# Designing a minibinder for elongation factor P

The target is elongation factor P from unclassified Candidatus Omnitrophota.

Target sequence: MQAKDLRQGATIVVKGDIQIVTDFRHYTPGNKRGFVQATIQSLRTGKIVQNRFSSTEEIQEANLDSKRCQFLYRDQEGHHFMDLAEFHSFPISDTLIGEKKYYLKENDEMDVDFYEGQPVRVVIPNHVYLKLTESPPWVKGDSVSNNMKPAVAETGLKIQVPIFLKEGDVVKVDTRTGEYLGRQ

Starting binder: NEAVEEVERYAASKDHSEEGAVELAKKYISELKKIGKKEYIIQIIAIFKKYFPDRKGLIIILKFIQ

Predicted starting complex, target first:
Amino acid sequence: MQAKDLRQGATIVVKGDIQIVTDFRHYTPGNKRGFVQATIQSLRTGKIVQNRFSSTEEIQEANLDSKRCQFLYRDQEGHHFMDLAEFHSFPISDTLIGEKKYYLKENDEMDVDFYEGQPVRVVIPNHVYLKLTESPPWVKGDSVSNNMKPAVAETGLKIQVPIFLKEGDVVKVDTRTGEYLGRQ
Amino acid sequence: NEAVEEVERYAASKDHSEEGAVELAKKYISELKKIGKKEYIIQIIAIFKKYFPDRKGLIIILKFIQ
């Protein structure tokens, strides 16, 4: 693909490493060849860099295979998944999972993307439902402005919720921001 | 499904063993795999997660399925 055709979320190969485009900007100086300034993140290491491409530069697109998987459990090797077609199980490292760990529940089904037989991305929905495991009364000394208080969900996610919510209540959470979206 | 029910009944019994549950699950997983009933294999995995939190039996049956 050419750099002018980049989009957010595109997966590309740069210097032998698979990257995801997290942001980009087209720059077309008057009567000159354009370029794309892209923010790219290694799916292997999580390192974020900015890279500049000529608009017509050929970029190797990463061909990903998507498989429907189930999250089984977590241990010292990371988060273990099983593909639902052939029942192959495999770990995904804590580094690759990153903050998504707060939105994964055992037995959840989701897509996992593979590059050359290796898992490189877990695809989570934009919203999940999580049970609160800690929802104390308002913290002494805290303001009750906006009627929000800190709580902890079943996955360890620290989240601000309405003060009327109790332990055991299920909340809808935005997986992109970690924010409360509503009561179930 | 009779296979899923029998595995759960064994795992819930007072006299169950994790090793016994593994042998019972292997038997039914082999049959279910041959007839393409993967949804019941997933249910057997869920039973092991519910009743055997140390995951020793779960890991064995996951390797067996492959």
């Amino acid at each position: 693909m050419q750099a002018k055709d980049l989009r957010q979320g595109a997966t590309i190969v740069v210097k032998g490493d698979i990257q995801i485009v997290t942001d980009f900007r087209h720059y077309t100086p008057g009567n000159k060849r354009g370029f794309v300034q892209a923010t790219i993140q290694s799916l292997r290491t999580g390192k974020i860099v900015q890279n500049r491409f000529s608009s017509t530069e050929e970029i190797q697109e990463a061909n990903l295979d998507s498989k429907r998987c189930q999250f089984l459990y977590r241990d010292q090797e990371g988060h273990h998944f099983m593909d639902l077609a052939e029942f192959h199980s495999f770990p995904i490292s804590d580094t690759l999972i990153g903050e998504k760990k707060y939105y994964l529940k055992e037995n959840d089904e989701m897509d996992v993307d593979f590059y050359e037989g290796q898992p490189v991305r877990v695809v989570i929905p934009n919203h999940v439902y999580l049970k609160l495991t800690e929802s104390p009364p308002w913290v002494k000394g805290d303001s009750v402005s906006n009627n929000m208080k800190p709580a902890v969900a079943e996955t360890g996610l620290k989240i601000q919720v309405p003060i009327f919510l109790k332990e055991g209540d299920v909340v809808k959470v935005d997986t992109r921001t970690g924010e409360y979206l509503g009561r179930q | 499904n009779e296979a899923v029910e029998e595995v759960e009944r064994y795992a819930a019994s007072k006299d169950h063993s994790e090793e016994g549950a593994v042998e019972l699950a292997k038997k039914y997983i082999s049959e279910l795999k041959k007839i393409g009933k993967k949804e019941y294999i997933i249910q057997i995995i869920a039973i092991f997660k519910k009743y055997f939190p140390d995951r020793k039996g779960l890991i064995i049956i996951l390797k067996f399925i492959q």

All structures and changes in binding described here come from computation, not from experiment.

## The contact helices and their connecting loop

Step 1 combines A46K in binder helix 3 with I59K and I65A in helix 4, and predicted affinity increases. K46 reaches target N107, where alanine had no steady contact. K59 only grazes the target, and A65 lies against target F87 as isoleucine did. Meanwhile binder K49 loses its salt bridge to target E106 and its hydrogen bond to the target L72 backbone. No single edit can take the credit, and all three pass into the incumbent, the best design so far.

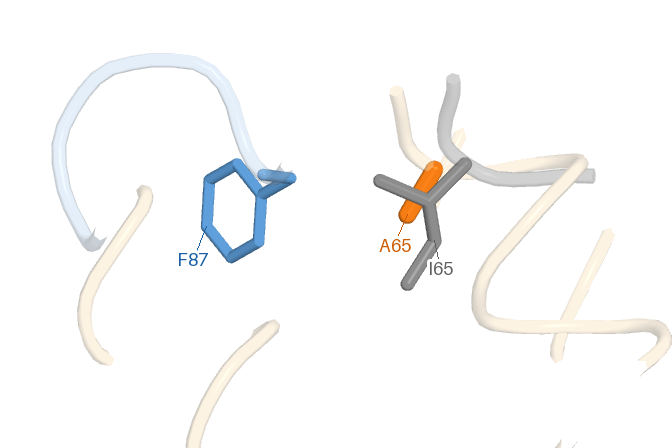
I65A beside target F87, with the old side chain gray, the new one orange and target residues blue. The close-ups each come from a single predicted structure, whose polar contacts are dashed; some don't hold up in repeat predictions, and the text doesn't count them.

Step 2 makes K38N and K49R in helix 3 and R55E in the following loop, a set strongly disfavored by the calculation. The old residues hydrogen-bond to target A85, N107 and R74, respectively, but the variant cannot be placed reliably. A negative charge near target E106 may contribute, though the edits cannot be separated. None is kept.

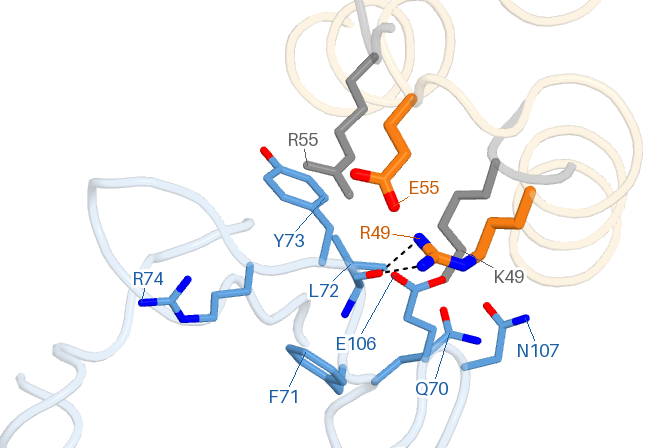
K49R and R55E near target L72, Y73, R74, E106 and N107.

Step 3, K49N, is expected to help greatly. Asparagine keeps the hydrogen bond to target N107 and restores the one to the target L72 backbone. Binder K46 gains contact with target Q70, a backbone hydrogen bond to N107 and a salt bridge to E109, although binder R55 loses its bond to target R74. The short amide plausibly fits this strand while letting K46 settle alongside. This design becomes the incumbent.

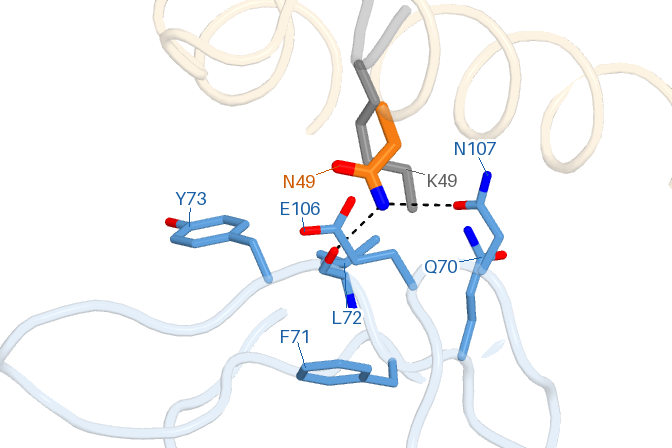
K49N among target L72, E106 and N107.

## Around target F87, Y73 and L72

With I41L in helix 3, step 4, predicted affinity decreases. Both isomers touch target F87, so the contacts do not explain the loss. I41 stays.

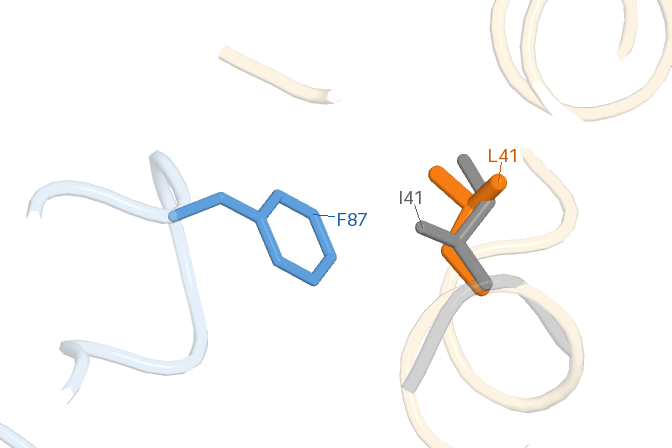
I41L beside target F87.

Step 5, R55F in the loop, is expected to hurt badly. In the incumbent, arginine rests against target Y73 and forms a salt bridge with target E106. Phenylalanine keeps only the Y73 contact, suggesting that the charge matters. R55 is retained.

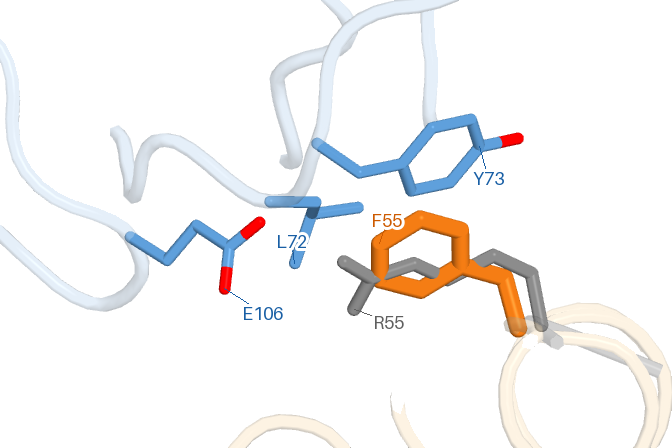
R55F with target L72, Y73 and E106.

Step 6 tries I42M in helix 3, and the calculation strongly disfavors it. Both side chains meet the hydrophobic target residues L84 and F87. With the partners unchanged, one can only infer that compact, branched isoleucine fits better than flexible methionine. The edit is dropped.

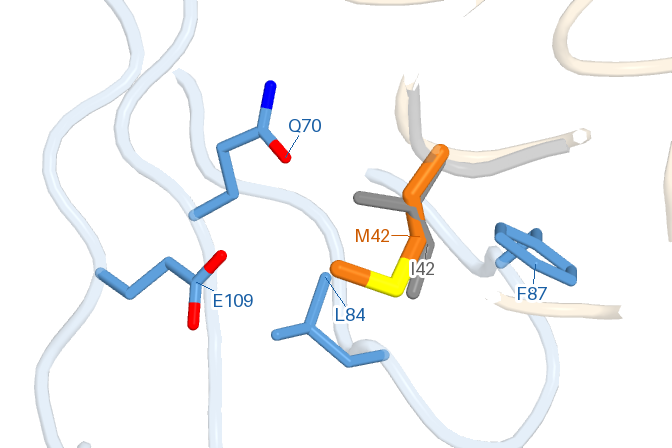
I42M near target L84 and F87.

K38R, step 7, leaves predicted affinity about the same. Arginine keeps the contact with target F87 and leans on target A85 instead of hydrogen-bonding to its backbone. Either long, positive side chain seems acceptable, and the incumbent keeps lysine.

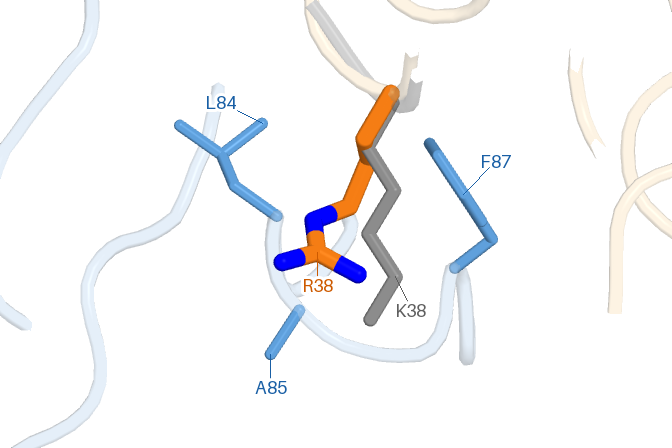
K38R with target L84, A85 and F87.

Step 8 makes N49M, and predicted affinity decreases sharply. Methionine touches target L72, E106 and N107 but cannot reproduce the amide's hydrogen bonds, and binder K46 loses its backbone bond to N107. Nonpolar contact appears a poor substitute here, so N49 stays.

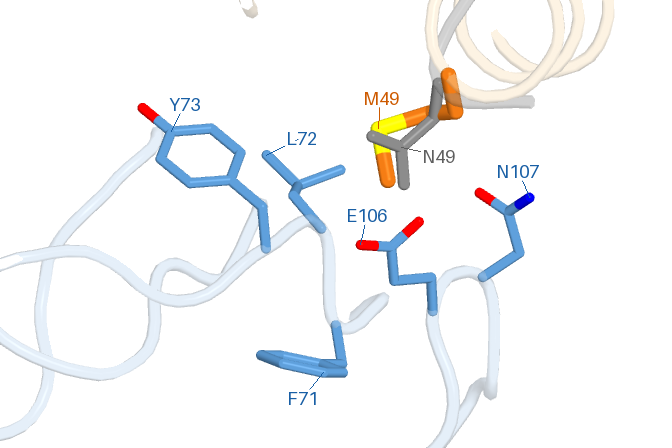
N49M among target L72, E106 and N107.

## Helix 4 and the periphery

Step 9, L62V in helix 4, is favored by the calculation. Leucine contacts target L72 and M82, whereas valine reaches only M82. The smaller side chain may ease crowding, though the contacts alone do not explain the gain. V62 joins the incumbent.

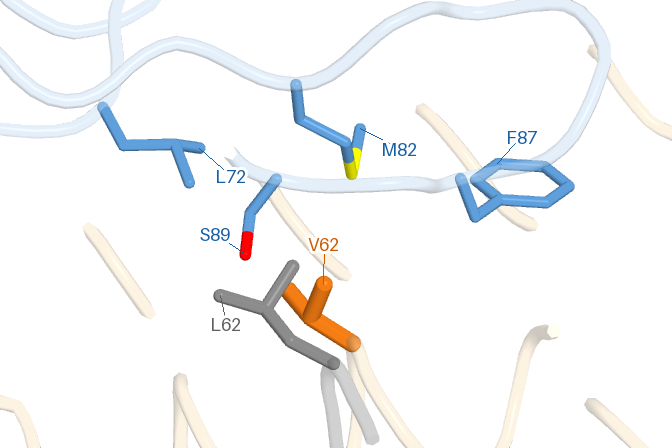
L62V near target L72 and M82.

Step 10, G20E in helix 2, is expected to make little difference. Neither residue has a steady contact with the target, so the added charge presumably finds no partner there. G20 remains.

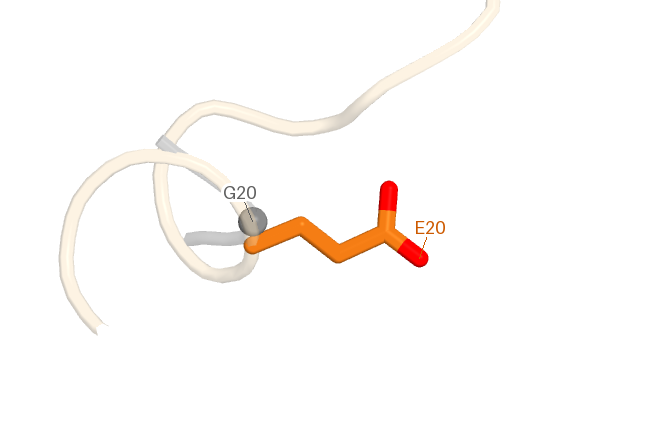
G20E, with no target residue near enough to draw.

For Y40D in helix 3, step 11, the predicted effect is neutral. Neither side chain engages the target steadily. Binder E39 comes close to the like-charged target E109, with no evident net cost. The incumbent is unchanged.

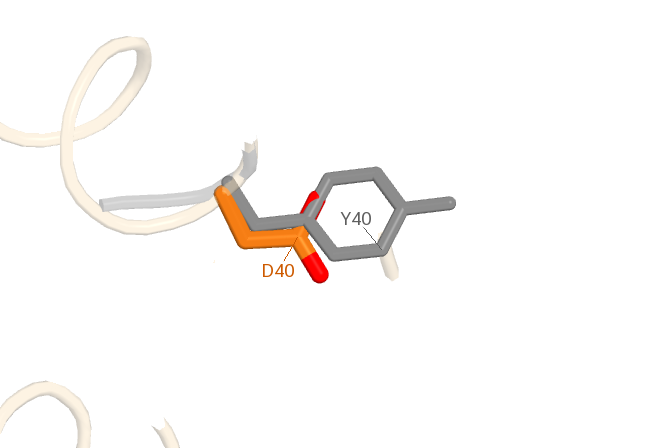
Y40D, with no target residue within drawing range.

## The helical face opposite target N107 and L84

Step 12 combines N49H, K59M and A65L, and is expected to hurt severely. Histidine keeps the hydrogen bonds to target L72 and N107, M59 lies more fully against target Y73, and L65 still meets target F87. However, binder I45 loses target F87, and binder K46 loses its contact with target Q70 and its backbone bond to N107. Added bulk may disturb neighboring contacts, but no edit can be singled out. All are discarded.

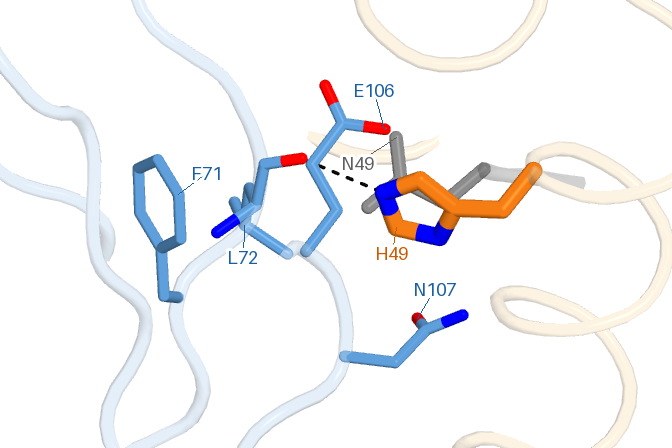
N49H among target F71, L72, E106 and N107.

Step 13, I42K, is disfavored by the calculation. Lysine keeps target L84 and gains a salt bridge to target E109, but both it and binder I45 lose target F87. The charge pair apparently does not repay the lost hydrophobic contact, and I42 stays.

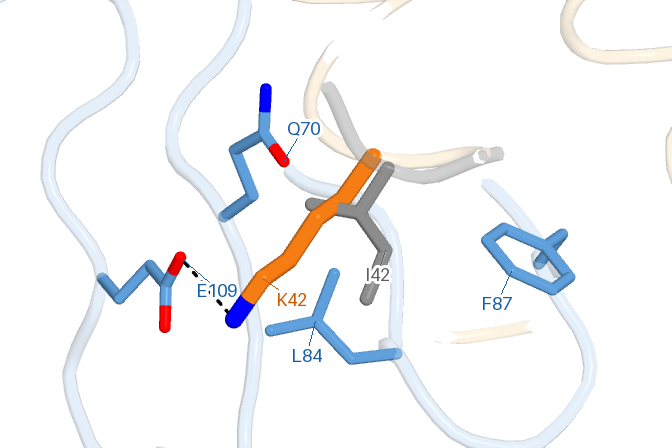
I42K with target L84, F87 and E109.

With the reversion N49K in step 14, predicted affinity falls steeply. Lysine hydrogen-bonds to target Q70, N107 and the F71 backbone, but no longer to the L72 backbone. Binder K46 loses the contacts it gained in step 3, suggesting that the two lysines compete for one patch. N49 is retained.

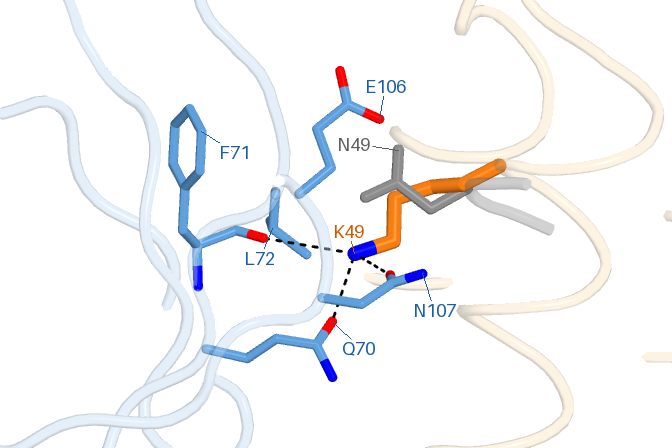
N49K near target Q70, F71, L72 and N107.

Step 15 places I45Y in helix 3, and the calculation strongly disfavors it. Isoleucine sits against target M82 and F87, while the variant yields no trustworthy binding arrangement. Tyrosine may simply be too large for this spot, and the edit is dropped.

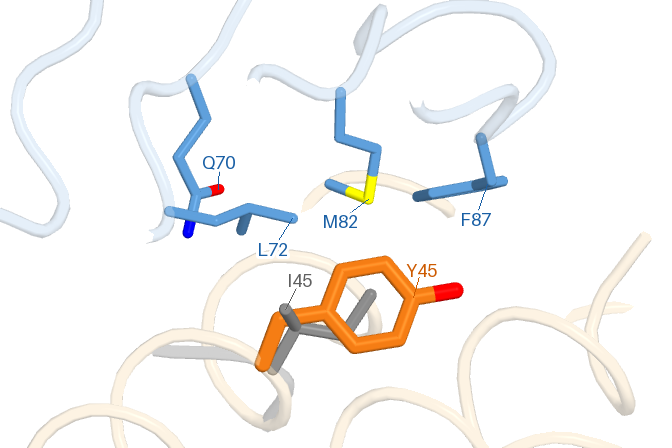
I45Y laid onto the earlier design's pose, near target L72, M82 and F87.

I42F, step 16, brings a large decrease in predicted affinity. The ring keeps target L84 and F87 and also reaches target M82, so touching more is not enough. Taken with methionine and lysine, this suggests that the site prefers isoleucine's size and shape. I42 remains.

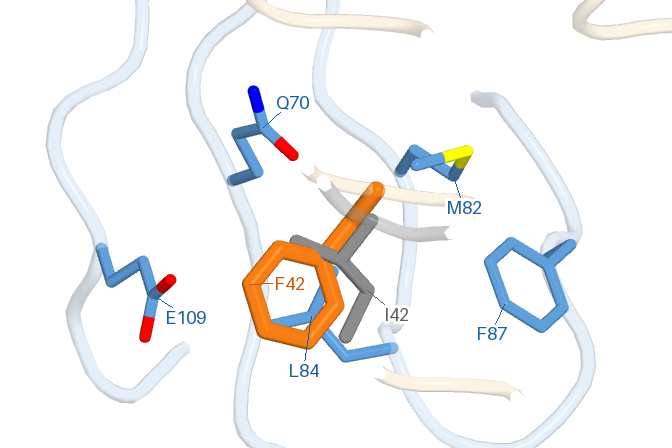
I42F with target M82, L84 and F87.

Step 17 combines K46A, N49K and A65L, and predicted affinity is about unchanged. The binder shifts on the target. A46 has no steady contact, while K49 hydrogen-bonds to target N107 and the L72 backbone and pairs with target E106. L65 trades target F87 for a backbone-to-backbone hydrogen bond with target S89, and binder K38 gains a salt bridge to target E86. The contrast with step 14 fits the idea of competing lysines, although A65L and the shift could also compensate. The incumbent stands.

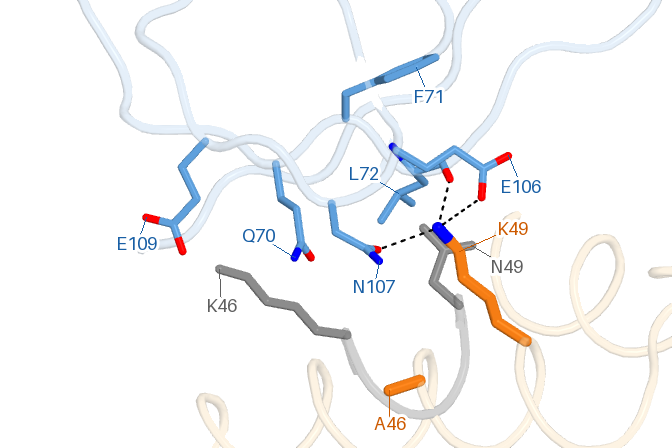
N49K and K46A near target L72, E106, N107 and E109.

## What the target wants from a binder

The best design carries A46K, K49N, I59K, L62V and I65A. Its predicted binding is far better than the starting design's, and its interface is modelled with confidence.

Final binder: NEAVEEVERYAASKDHSEEGAVELAKKYISELKKIGKKEYIIQIIKIFNKYFPDRKGLKIIVKFAQ

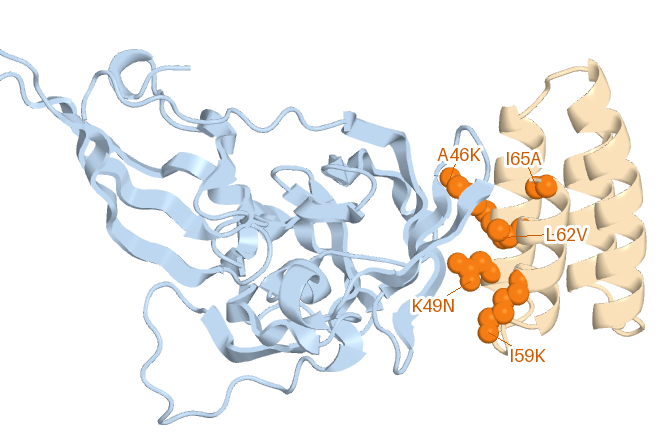
The final complex, with the target pale blue, the binder pale orange and side chains that differ from the start as orange spheres.

The predictions favor compact aliphatic side chains against target M82, L84 and F87: isoleucine at binder positions 41, 42 and 45, and valine at 62. Alanine serves at 65, though it is never tested alone.

Beside this hydrophobic patch, they favor asparagine at binder position 49, hydrogen-bonded to target N107 and the L72 backbone, together with binder K46 paired with target E109. Binder position 55 does well with arginine, which meets target Y73 and E106, while position 38 accepts lysine or arginine.

The calculations argue against longer or aromatic residues at binder position 42, leucine at 41, tyrosine at 45, trading the charge at 55 for a ring, and larger residues at 49 while K46 is present. The edits tried away from the contact surface, at 20 and 40, bring no predicted gain.